Q: The target is the flagellar hook-basal body complex protein FliE: MIDGIGGLGALRGPATPGLAPKTAPVEGERSFKEILQDSIKDVDHLQKEADQVLEKYTKGEASQDQVMVAFKKAQIAFEAMMQIRNKLVDAFEEIQRMRI

The starting binder is an antibody Fv: VH: QVQLTESGPGLVAPSQSLSITCTVSGFSLTSYDVHWVRQPPGKGLEWLVVILDDGSTYYNSALKSRLSISKDNSKSQVFLKMNSLQTDDTAMYYCARLIPGVYWGQGTTLTVSS VL: DIELTQSPATLSVTPGDSVSLSCRASQSILMVLHWYQQKSHESPRLLIKYAFQQMSGIPSRFSGSGSGTDFTLSINSVETEDFGMYFCQQIIEYPSTFGGGTKLEIK

Computed backbone of the complex, before any changes:
Amino acid sequence: MIDGIGGLGALRGPATPGLAPKTAPVEGERSFKEILQDSIKDVDHLQKEADQVLEKYTKGEASQDQVMVAFKKAQIAFEAMMQIRNKLVDAFEEIQRMRI
Amino acid sequence: QVQLTESGPGLVAPSQSLSITCTVSGFSLTSYDVHWVRQPPGKGLEWLVVILDDGSTYYNSALKSRLSISKDNSKSQVFLKMNSLQTDDTAMYYCARLIPGVYWGQGTTLTVSS
Amino acid sequence: DIELTQSPATLSVTPGDSVSLSCRASQSILMVLHWYQQKSHESPRLLIKYAFQQMSGIPSRFSGSGSGTDFTLSINSVETEDFGMYFCQQIIEYPSTFGGGTKLEIK
Repeated sequence: MIDGIGGLGALRGPATPGLAPKTAPVEGERSFKEILQDSIKDVDHLQKEADQVLEKYTKGEASQDQVMVAFKKAQIAFEAMMQIRNKLVDAFEEIQRMRI
Repeated sequence: QVQLTESGPGLVAPSQSLSITCTVSGFSLTSYDVHWVRQPPGKGLEWLVVILDDGSTYYNSALKSRLSISKDNSKSQVFLKMNSLQTDDTAMYYCARLIPGVYWGQGTTLTVSS
Repeated sequence: DIELTQSPATLSVTPGDSVSLSCRASQSILMVLHWYQQKSHESPRLLIKYAFQQMSGIPSRFSGSGSGTDFTLSINSVETEDFGMYFCQQIIEYPSTFGGGTKLEIK
């Protein structure tokens, strides 16, 4: 029923095949902004975890391996977030070039 | 919101002692460590000392004999003292929280001059 | 004490150049390294924490990499506002230490 068009057919009337709503997100799709915001929250969470493990390490309550695992998780999340952000910037720059 | 603010005497004569206060807000000194860092004019950054949440202290090895640090948890204040000041102790003095998060005060200038 | 050695001591570049600043530790500091920028007559500004974490409000042209003993701060396409001093700091153990700094200056 939801065929990339979004919405339930009975309540919206028949979807027009091939003429899905222009560029607006279909209900159930996440916007690029929402994806970026979620990635920022993931990075924040993992950075806080890494801070906590580092505090334990300085008190002799965590191992070197535990610190490295926590920081590597945070690094991977940060790099993923940066890729999302960079794709957004590239999209804006492409639009600017097209408008000239 | 986390803030740290330094206050000190500004100008001190050689051989006297420095006393600088760091007042913190937005966090408890019973849960976070506070560091002191200085920077002489035109020179690099020098870490001085930390006081931990539990009151334990660690000092810059070269300055250990002249430094002391204490705090008053109920007043949210950290106190840096340095004895036998010389002109090369002239610097900007900062307090900071470095784990978790990185927050620096604006710094206070100390000039050691006759 | 962990010694941090920054190189080069001075980088002379033209705006638009891309550069790399090195910080080397005398023993492993894992990823527990901060990078600061300091412009004339200003307080130090944190750019990168924990080797890679670019701080909010820092331009995307700044990036950090490395772990263990070898760390790099990269600036893609230097702008005129980037000239100044850059310092690294380890906080994995006490005493904490700073590198001697790298001066980024206009050619």

Where do they meet?

A: On a helical surface of FliE, where hydrophobic L54, V67, M68, F71 and F78 lie alongside polar Q47, D51, E55 and K59. The light-chain loops supply most of the contacts, while the heavy chain reaches target D51, L54, E55 and K59. Numbering is sequential along each chain, with no antibody scheme applied. All structures and outcomes here are computed, not measured.

Q: The first trial is heavy-chain D53Q + light-chain V32F. Would the complex be more or less stable?

A: Far less stable, by prediction. Heavy-chain D53 in CDR-H2 forms a salt bridge with target K59, and light-chain V32 in CDR-L1 rests against target L54 and F71. The variant has no reliable placement, and this pair alone cannot show which mutation is responsible.

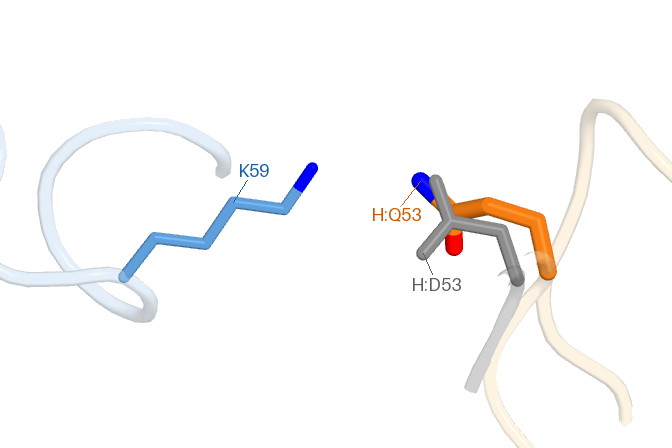
Heavy-chain D53Q is overlaid on the parent's pose near target K59, with the old side chain gray, the new one orange and target residues blue. In every panel, a dashed line is a polar contact in that particular model; the discussion ignores those that don't recur across predictions.

Q: Is light-chain V32F alone predicted to bind less well than the parent sequence?

A: Yes, much weaker binding is predicted, again without a dependable pose. The space that valine occupies beside target L54 and F71 may be poorly suited to a large ring.

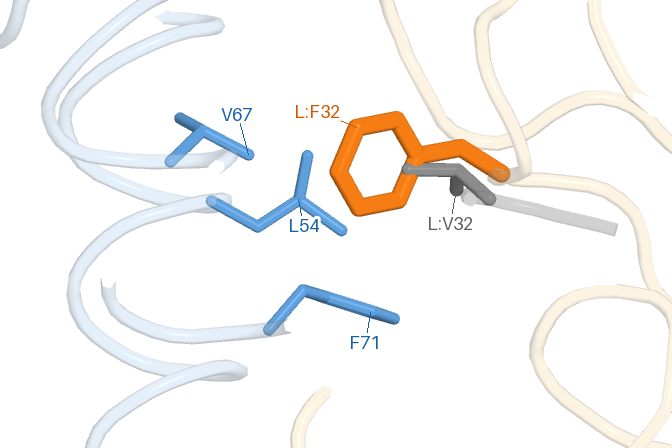
Light-chain V32F is shown with target L54, V67 and F71.

Q: Is light-chain Y50E beneficial, detrimental or neutral?

A: Detrimental, in the prediction. This CDR-L2 tyrosine hydrogen-bonds to target D51 and lies against D51, L54 and F71. With glutamate the binder sits differently, and the new residue meets target A80 and Q83. Losing the ring and bringing an acid near D51 could both disfavor the original pose.

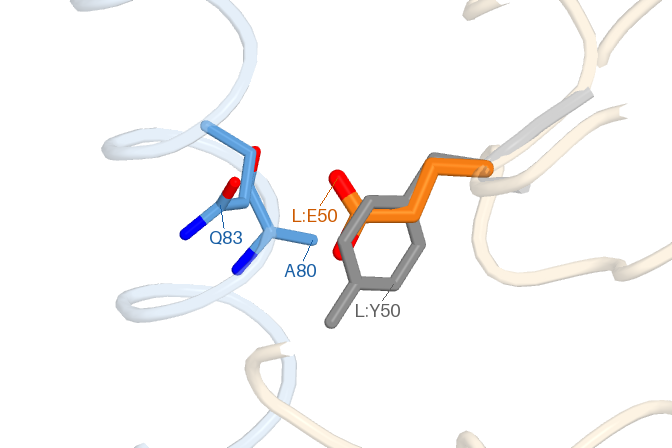
Light-chain Y50E appears with target A80 and Q83, the old binder overlaid on the new pose.

Q: How does light-chain F52D affect predicted binding strength?

A: Predicted strength drops sharply. The phenylalanine, also in CDR-L2, covers target A74, Q75 and F78, whereas the aspartate variant cannot be placed with confidence. A short, charged side chain probably suits this largely nonpolar patch badly.

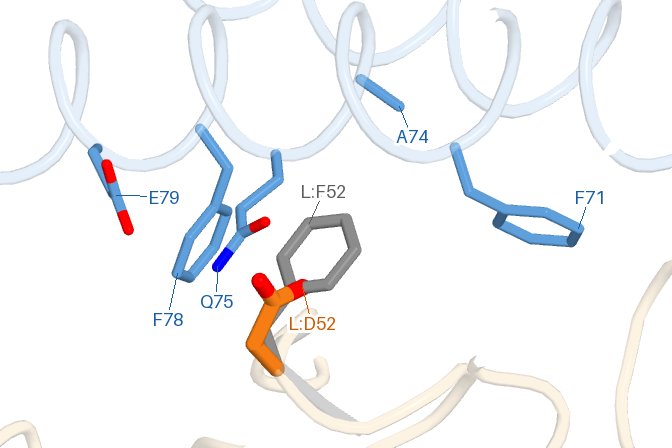
Light-chain F52D is overlaid on the parent's pose near target A74, Q75 and F78.

Q: With light-chain L30Q + Q53S, would the complex gain or lose stability?

A: It is predicted to lose stability. Light-chain L30 touches target Q64, V67 and M68, and light-chain Q53 hydrogen-bonds to target Q47. No trustworthy pose emerges for the variant, and either mutation could be at fault. The starting design remains the parent sequence.

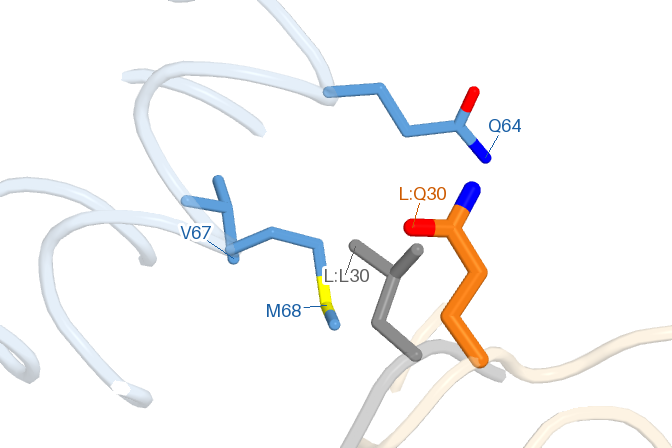
Light-chain L30Q is overlaid on the parent's pose near target Q64, V67 and M68.

Q: Should light-chain Q53F be expected to weaken binding?

A: No, better binding is expected. Phenylalanine gives up the hydrogen bond to target Q47 but still lies against that residue, and also reaches V43, A74 and F78. The broader nonpolar contact seems to outweigh both that bond and a lost contact between heavy-chain I99 and target E55. This becomes the parent sequence.

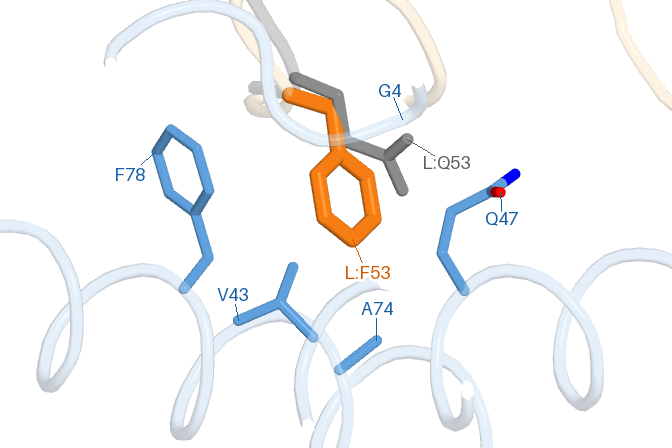
Light-chain Q53F appears with target V43, Q47, A74 and F78, the old binder overlaid on the new pose.

Q: Which label fits light-chain Y50W + Q54L: beneficial, detrimental or neutral?

A: Beneficial, as modelled, and both mutations carry forward. Tryptophan loses the hydrogen bond to target D51 and the contact with target L54, but spreads across Q47, A50, D51 and F71. Leucine settles against target F78, which glutamine only grazes. Light-chain K49 gains a hydrogen bond to target Q47, and heavy-chain I99 regains target E55. Greater hydrophobic coverage may explain the gain, though neither mutation can be credited alone.

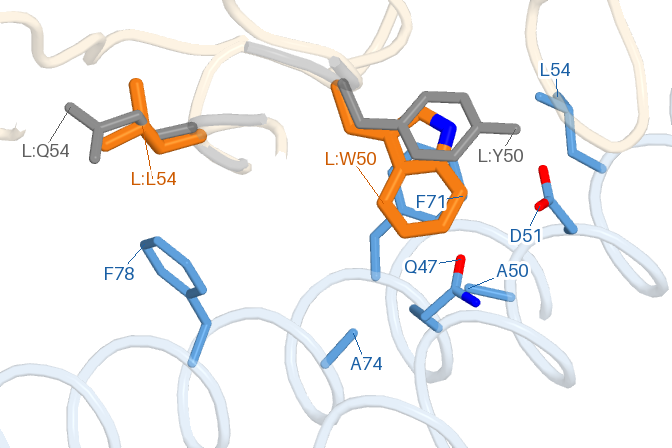
Light-chain Y50W + Q54L is shown with target Q47, A50, D51, F71 and F78.

Q: What is the impact of heavy-chain I99V + light-chain M31W?

A: Computed binding strength decreases greatly. In CDR-H3, the shorter valine keeps target L54 but loses E55. In CDR-L1, tryptophan keeps methionine's contacts with target M68 and F71 but loses K72. The bond from light-chain K49 to target Q47 also goes, so the disturbance appears to spread beyond the mutated sites.

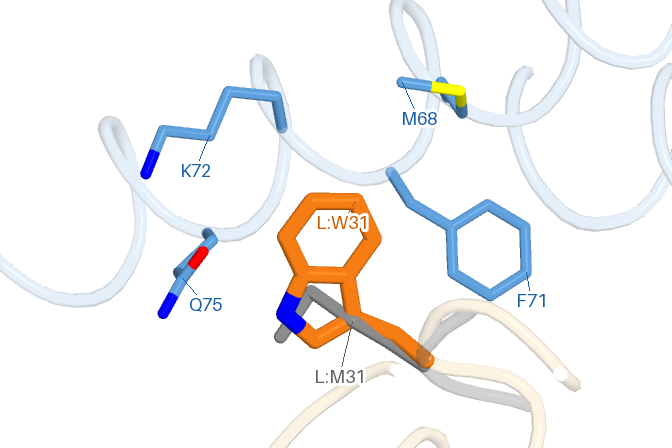
Light-chain M31W appears with target M68, F71, K72 and Q75, the old binder overlaid on the new pose.

Q: If light-chain W50Y + F53K goes in, is the complex more or less stable?

A: Much less stable, the prediction says. Tyrosine recovers its hydrogen bond to target D51 and its contact with target L54, but loses A50. Lysine stays against target Q47 and F78 but misses V43, and light-chain K49 loses its bond to Q47. A charge beside F78 may be costly, though the two mutations are not separated.

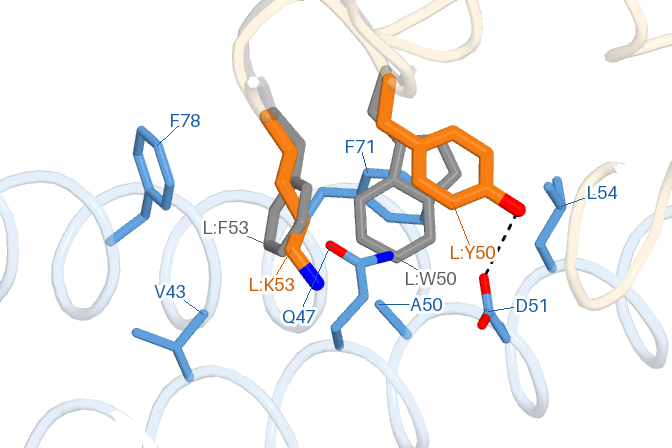
Light-chain W50Y + F53K is shown with target V43, Q47, D51, F71 and F78.

Q: Is poorer binding expected from heavy-chain P100R + light-chain L54I?

A: No, better binding is predicted. The CDR-H3 proline simply rests on target D51. Arginine keeps that contact and adds a backbone hydrogen bond to D51 and a salt bridge with E55. Isoleucine touches target F78 as leucine does. Meanwhile, heavy-chain I99 loses target L54 and E55, and heavy-chain D33 comes near the like-charged E55. Matching the acidic patch with a positive charge is a plausible reason for the gain, but the mutations come as a pair, and both enter the parent sequence.

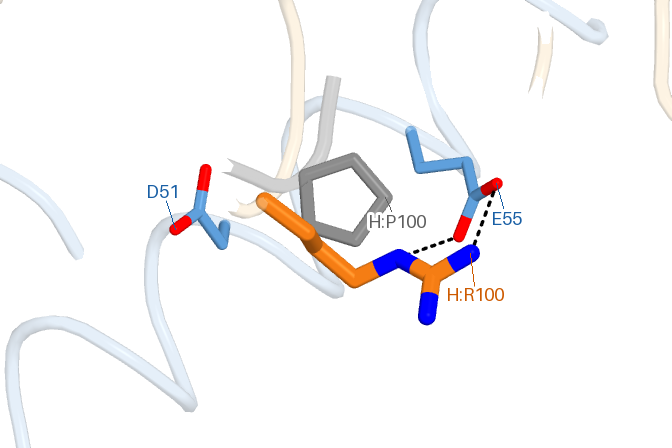
Heavy-chain P100R is shown with target D51 and E55.

Q: Does heavy-chain D33I + light-chain F52N count as beneficial, detrimental or neutral?

A: Detrimental, by prediction. Isoleucine in CDR-H1 replaces the like-charge approach to target E55 with packing, but asparagine only brushes target Q75 and F78 and loses A74. Removing the ring may cost more than easing the repulsion returns.

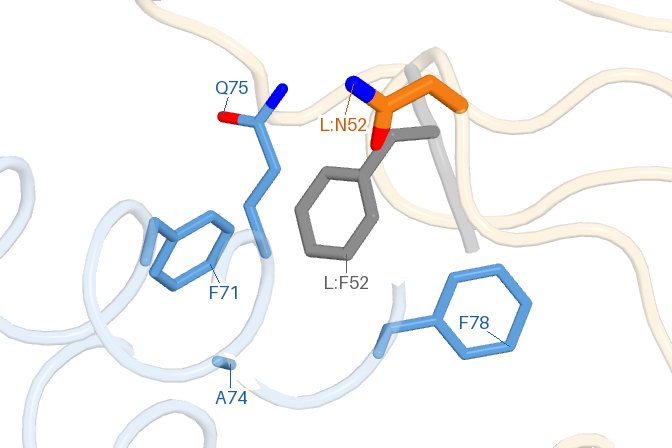
Light-chain F52N is shown with target F71, A74, Q75 and F78.

Q: What does light-chain V32Y + I92M do to computed binding strength?

A: It is predicted to fall steeply. In the parent sequence, the valine meets target L54 and F71, and the CDR-L3 isoleucine meets target Y57. The variant's placement is uncertain. The result fits a dislike of rings at light-chain position 32, although methionine may contribute.

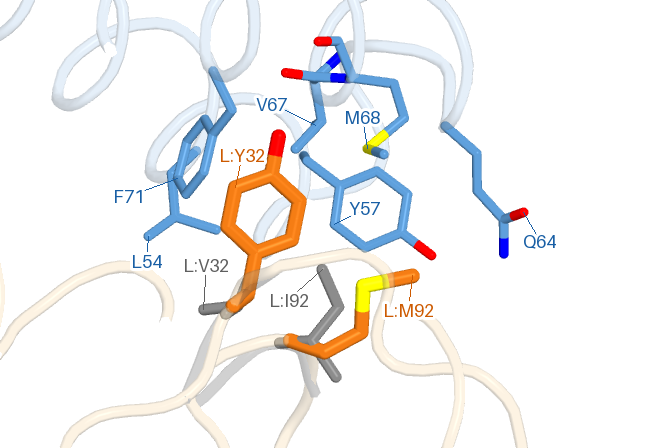
Light-chain V32Y + I92M is overlaid on the parent's pose near target L54, Y57 and F71.

Q: Would light-chain V32F + F53W make the complex more or less stable?

A: Far less stable, as computed. Both larger residues keep their old partners, with phenylalanine adding target V67 and tryptophan adding A74, so their own contacts do not explain the result. Elsewhere, heavy-chain R100 loses its backbone bond to target D51, and light-chain L30 and M31 lose target V67 and K72, respectively. The extra bulk may unseat other parts of the interface.

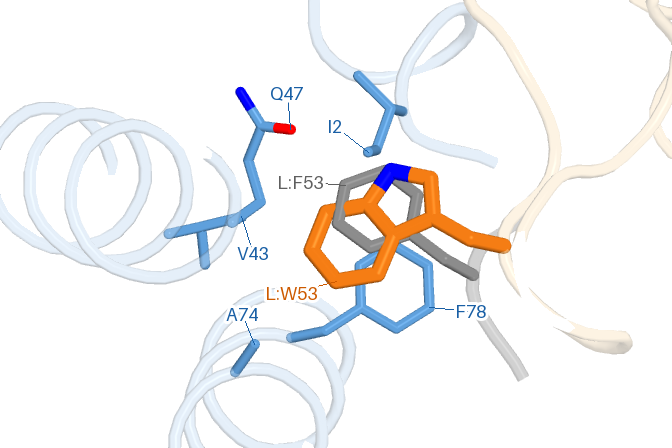
Light-chain F53W is shown with target V43, Q47, A74 and F78.

Q: Is light-chain F52H expected to bind less well than the parent sequence?

A: Yes, weaker binding is expected. Histidine retains target Q75 but loses A74 and F78, while neighboring light-chain F53 trades target V43 for A74 and Q75. A smaller, more polar ring apparently covers this patch less well.

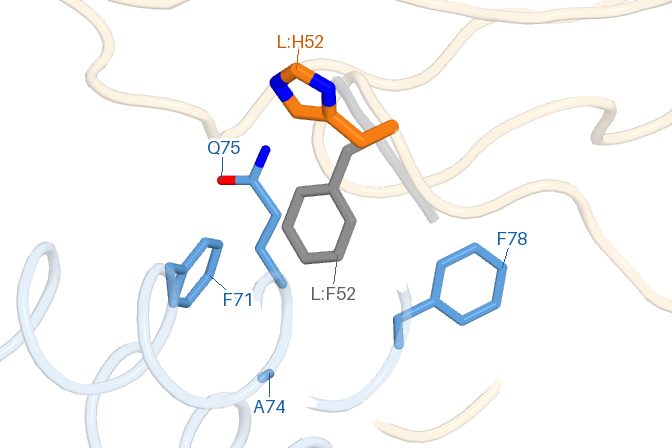
Light-chain F52H is shown with target F71, A74, Q75 and F78.

Q: How should heavy-chain D53E + light-chain F52L be labelled?

A: As detrimental, in the model. Glutamate behaves like aspartate, pairing with target K59 and lying near E55. Leucine touches target F71 and Q75 but gives up A74 and F78. The hydrogen bonds from heavy-chain R100 and light-chain K49 also disappear. Hydrophobicity alone may be insufficient at light-chain position 52, though this trial does not isolate it.

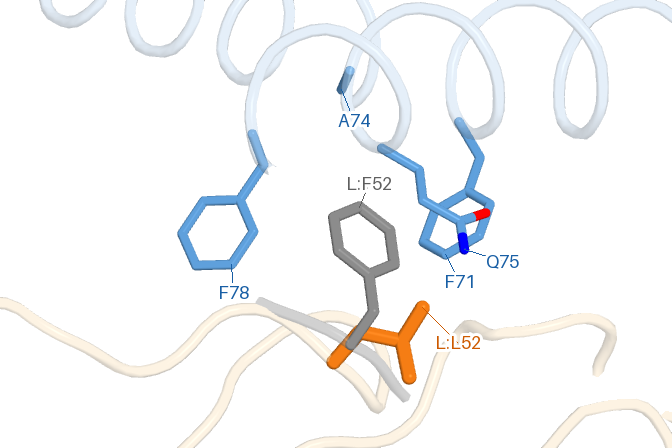
Light-chain F52L is shown with target F71, A74, Q75 and F78.

Q: How does modelled binding strength respond to light-chain M31R + Y94L?

A: A large decrease is predicted. Arginine keeps target M68 and F71 and hydrogen-bonds to Q75, but loses K72, whose positive charge may repel it. The CDR-L3 tyrosine only skims target T58, and leucine finds no consistent partner. Heavy-chain R100 also loses its backbone bond to target D51.

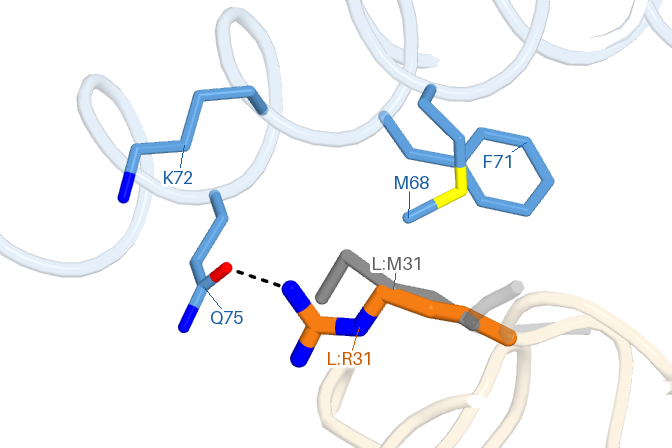
Light-chain M31R is shown with target M68, F71, K72 and Q75.

Q: Would the complex be more or less stable with light-chain F52Y + F53Y?

A: Less stable, by prediction. Light-chain Y52 holds only target Q75, losing A74 and F78. Light-chain Y53 hydrogen-bonds to the backbone of target A74 and Q75 but leaves V43, and light-chain K49 loses its bond to target Q47. The new polar bonds seem not to repay the lost packing.

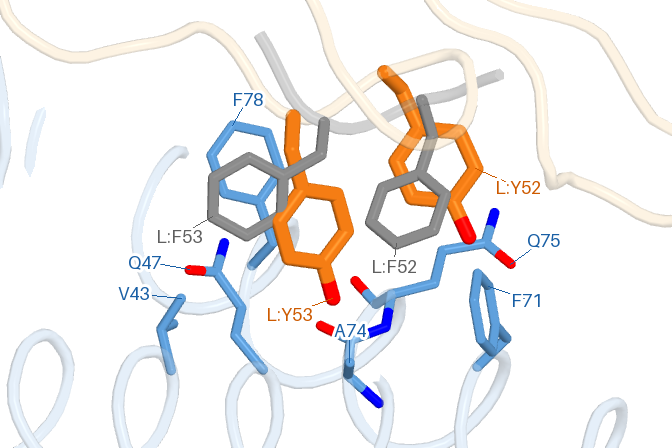
Light-chain F52Y + F53Y is shown with target V43, Q47, A74, Q75 and F78.

Q: Which design comes out best overall?

A: The one carrying heavy-chain P100R and light-chain Y50W + Q53F + Q54I. It is predicted to bind far better than the start, with a confidently modelled interface: VH: QVQLTESGPGLVAPSQSLSITCTVSGFSLTSYDVHWVRQPPGKGLEWLVVILDDGSTYYNSALKSRLSISKDNSKSQVFLKMNSLQTDDTAMYYCARLIRGVYWGQGTTLTVSS VL: DIELTQSPATLSVTPGDSVSLSCRASQSILMVLHWYQQKSHESPRLLIKWAFFIMSGIPSRFSGSGSGTDFTLSINSVETEDFGMYFCQQIIEYPSTFGGGTKLEIK

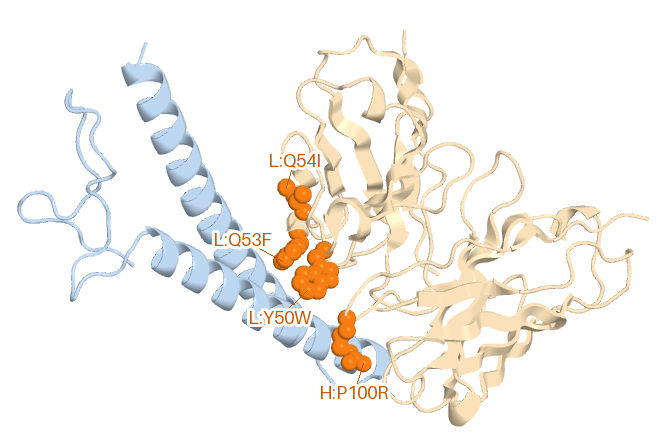
The whole final complex shows the target in pale blue and the binder in pale orange, with side chains that differ from the start as orange spheres.

Q: What does this target want from a binder?

A: The predictions favor a hydrophobic CDR-L2. Light-chain W50 spans target Q47, A50, D51 and F71, while light-chain F52, F53 and I54 gather around target F78. Phenylalanine has the clearest support, from single mutations at both positions 52 and 53. Nonaromatic hydrophobic residues suit the adjoining surface, with light-chain L30, M31 and V32 covering target L54, V67, M68 and F71, and light-chain I91 and I92 meeting target L54 and Y57.

At the polar edge, the favored design pairs opposite charges: heavy-chain R100 with target E55, light-chain framework residue K49 with target D51, and heavy-chain D53 with target K59.

The predictions argue against aromatic rings at light-chain position 32, acids at light-chain positions 50 and 52, and every tried replacement of light-chain F52. Tryptophan or arginine at light-chain position 31 and lysine at 53 also look unfavorable, though only paired mutations speak to those. An added contact or hydrogen bond seems worth little if it disturbs the surrounding fit.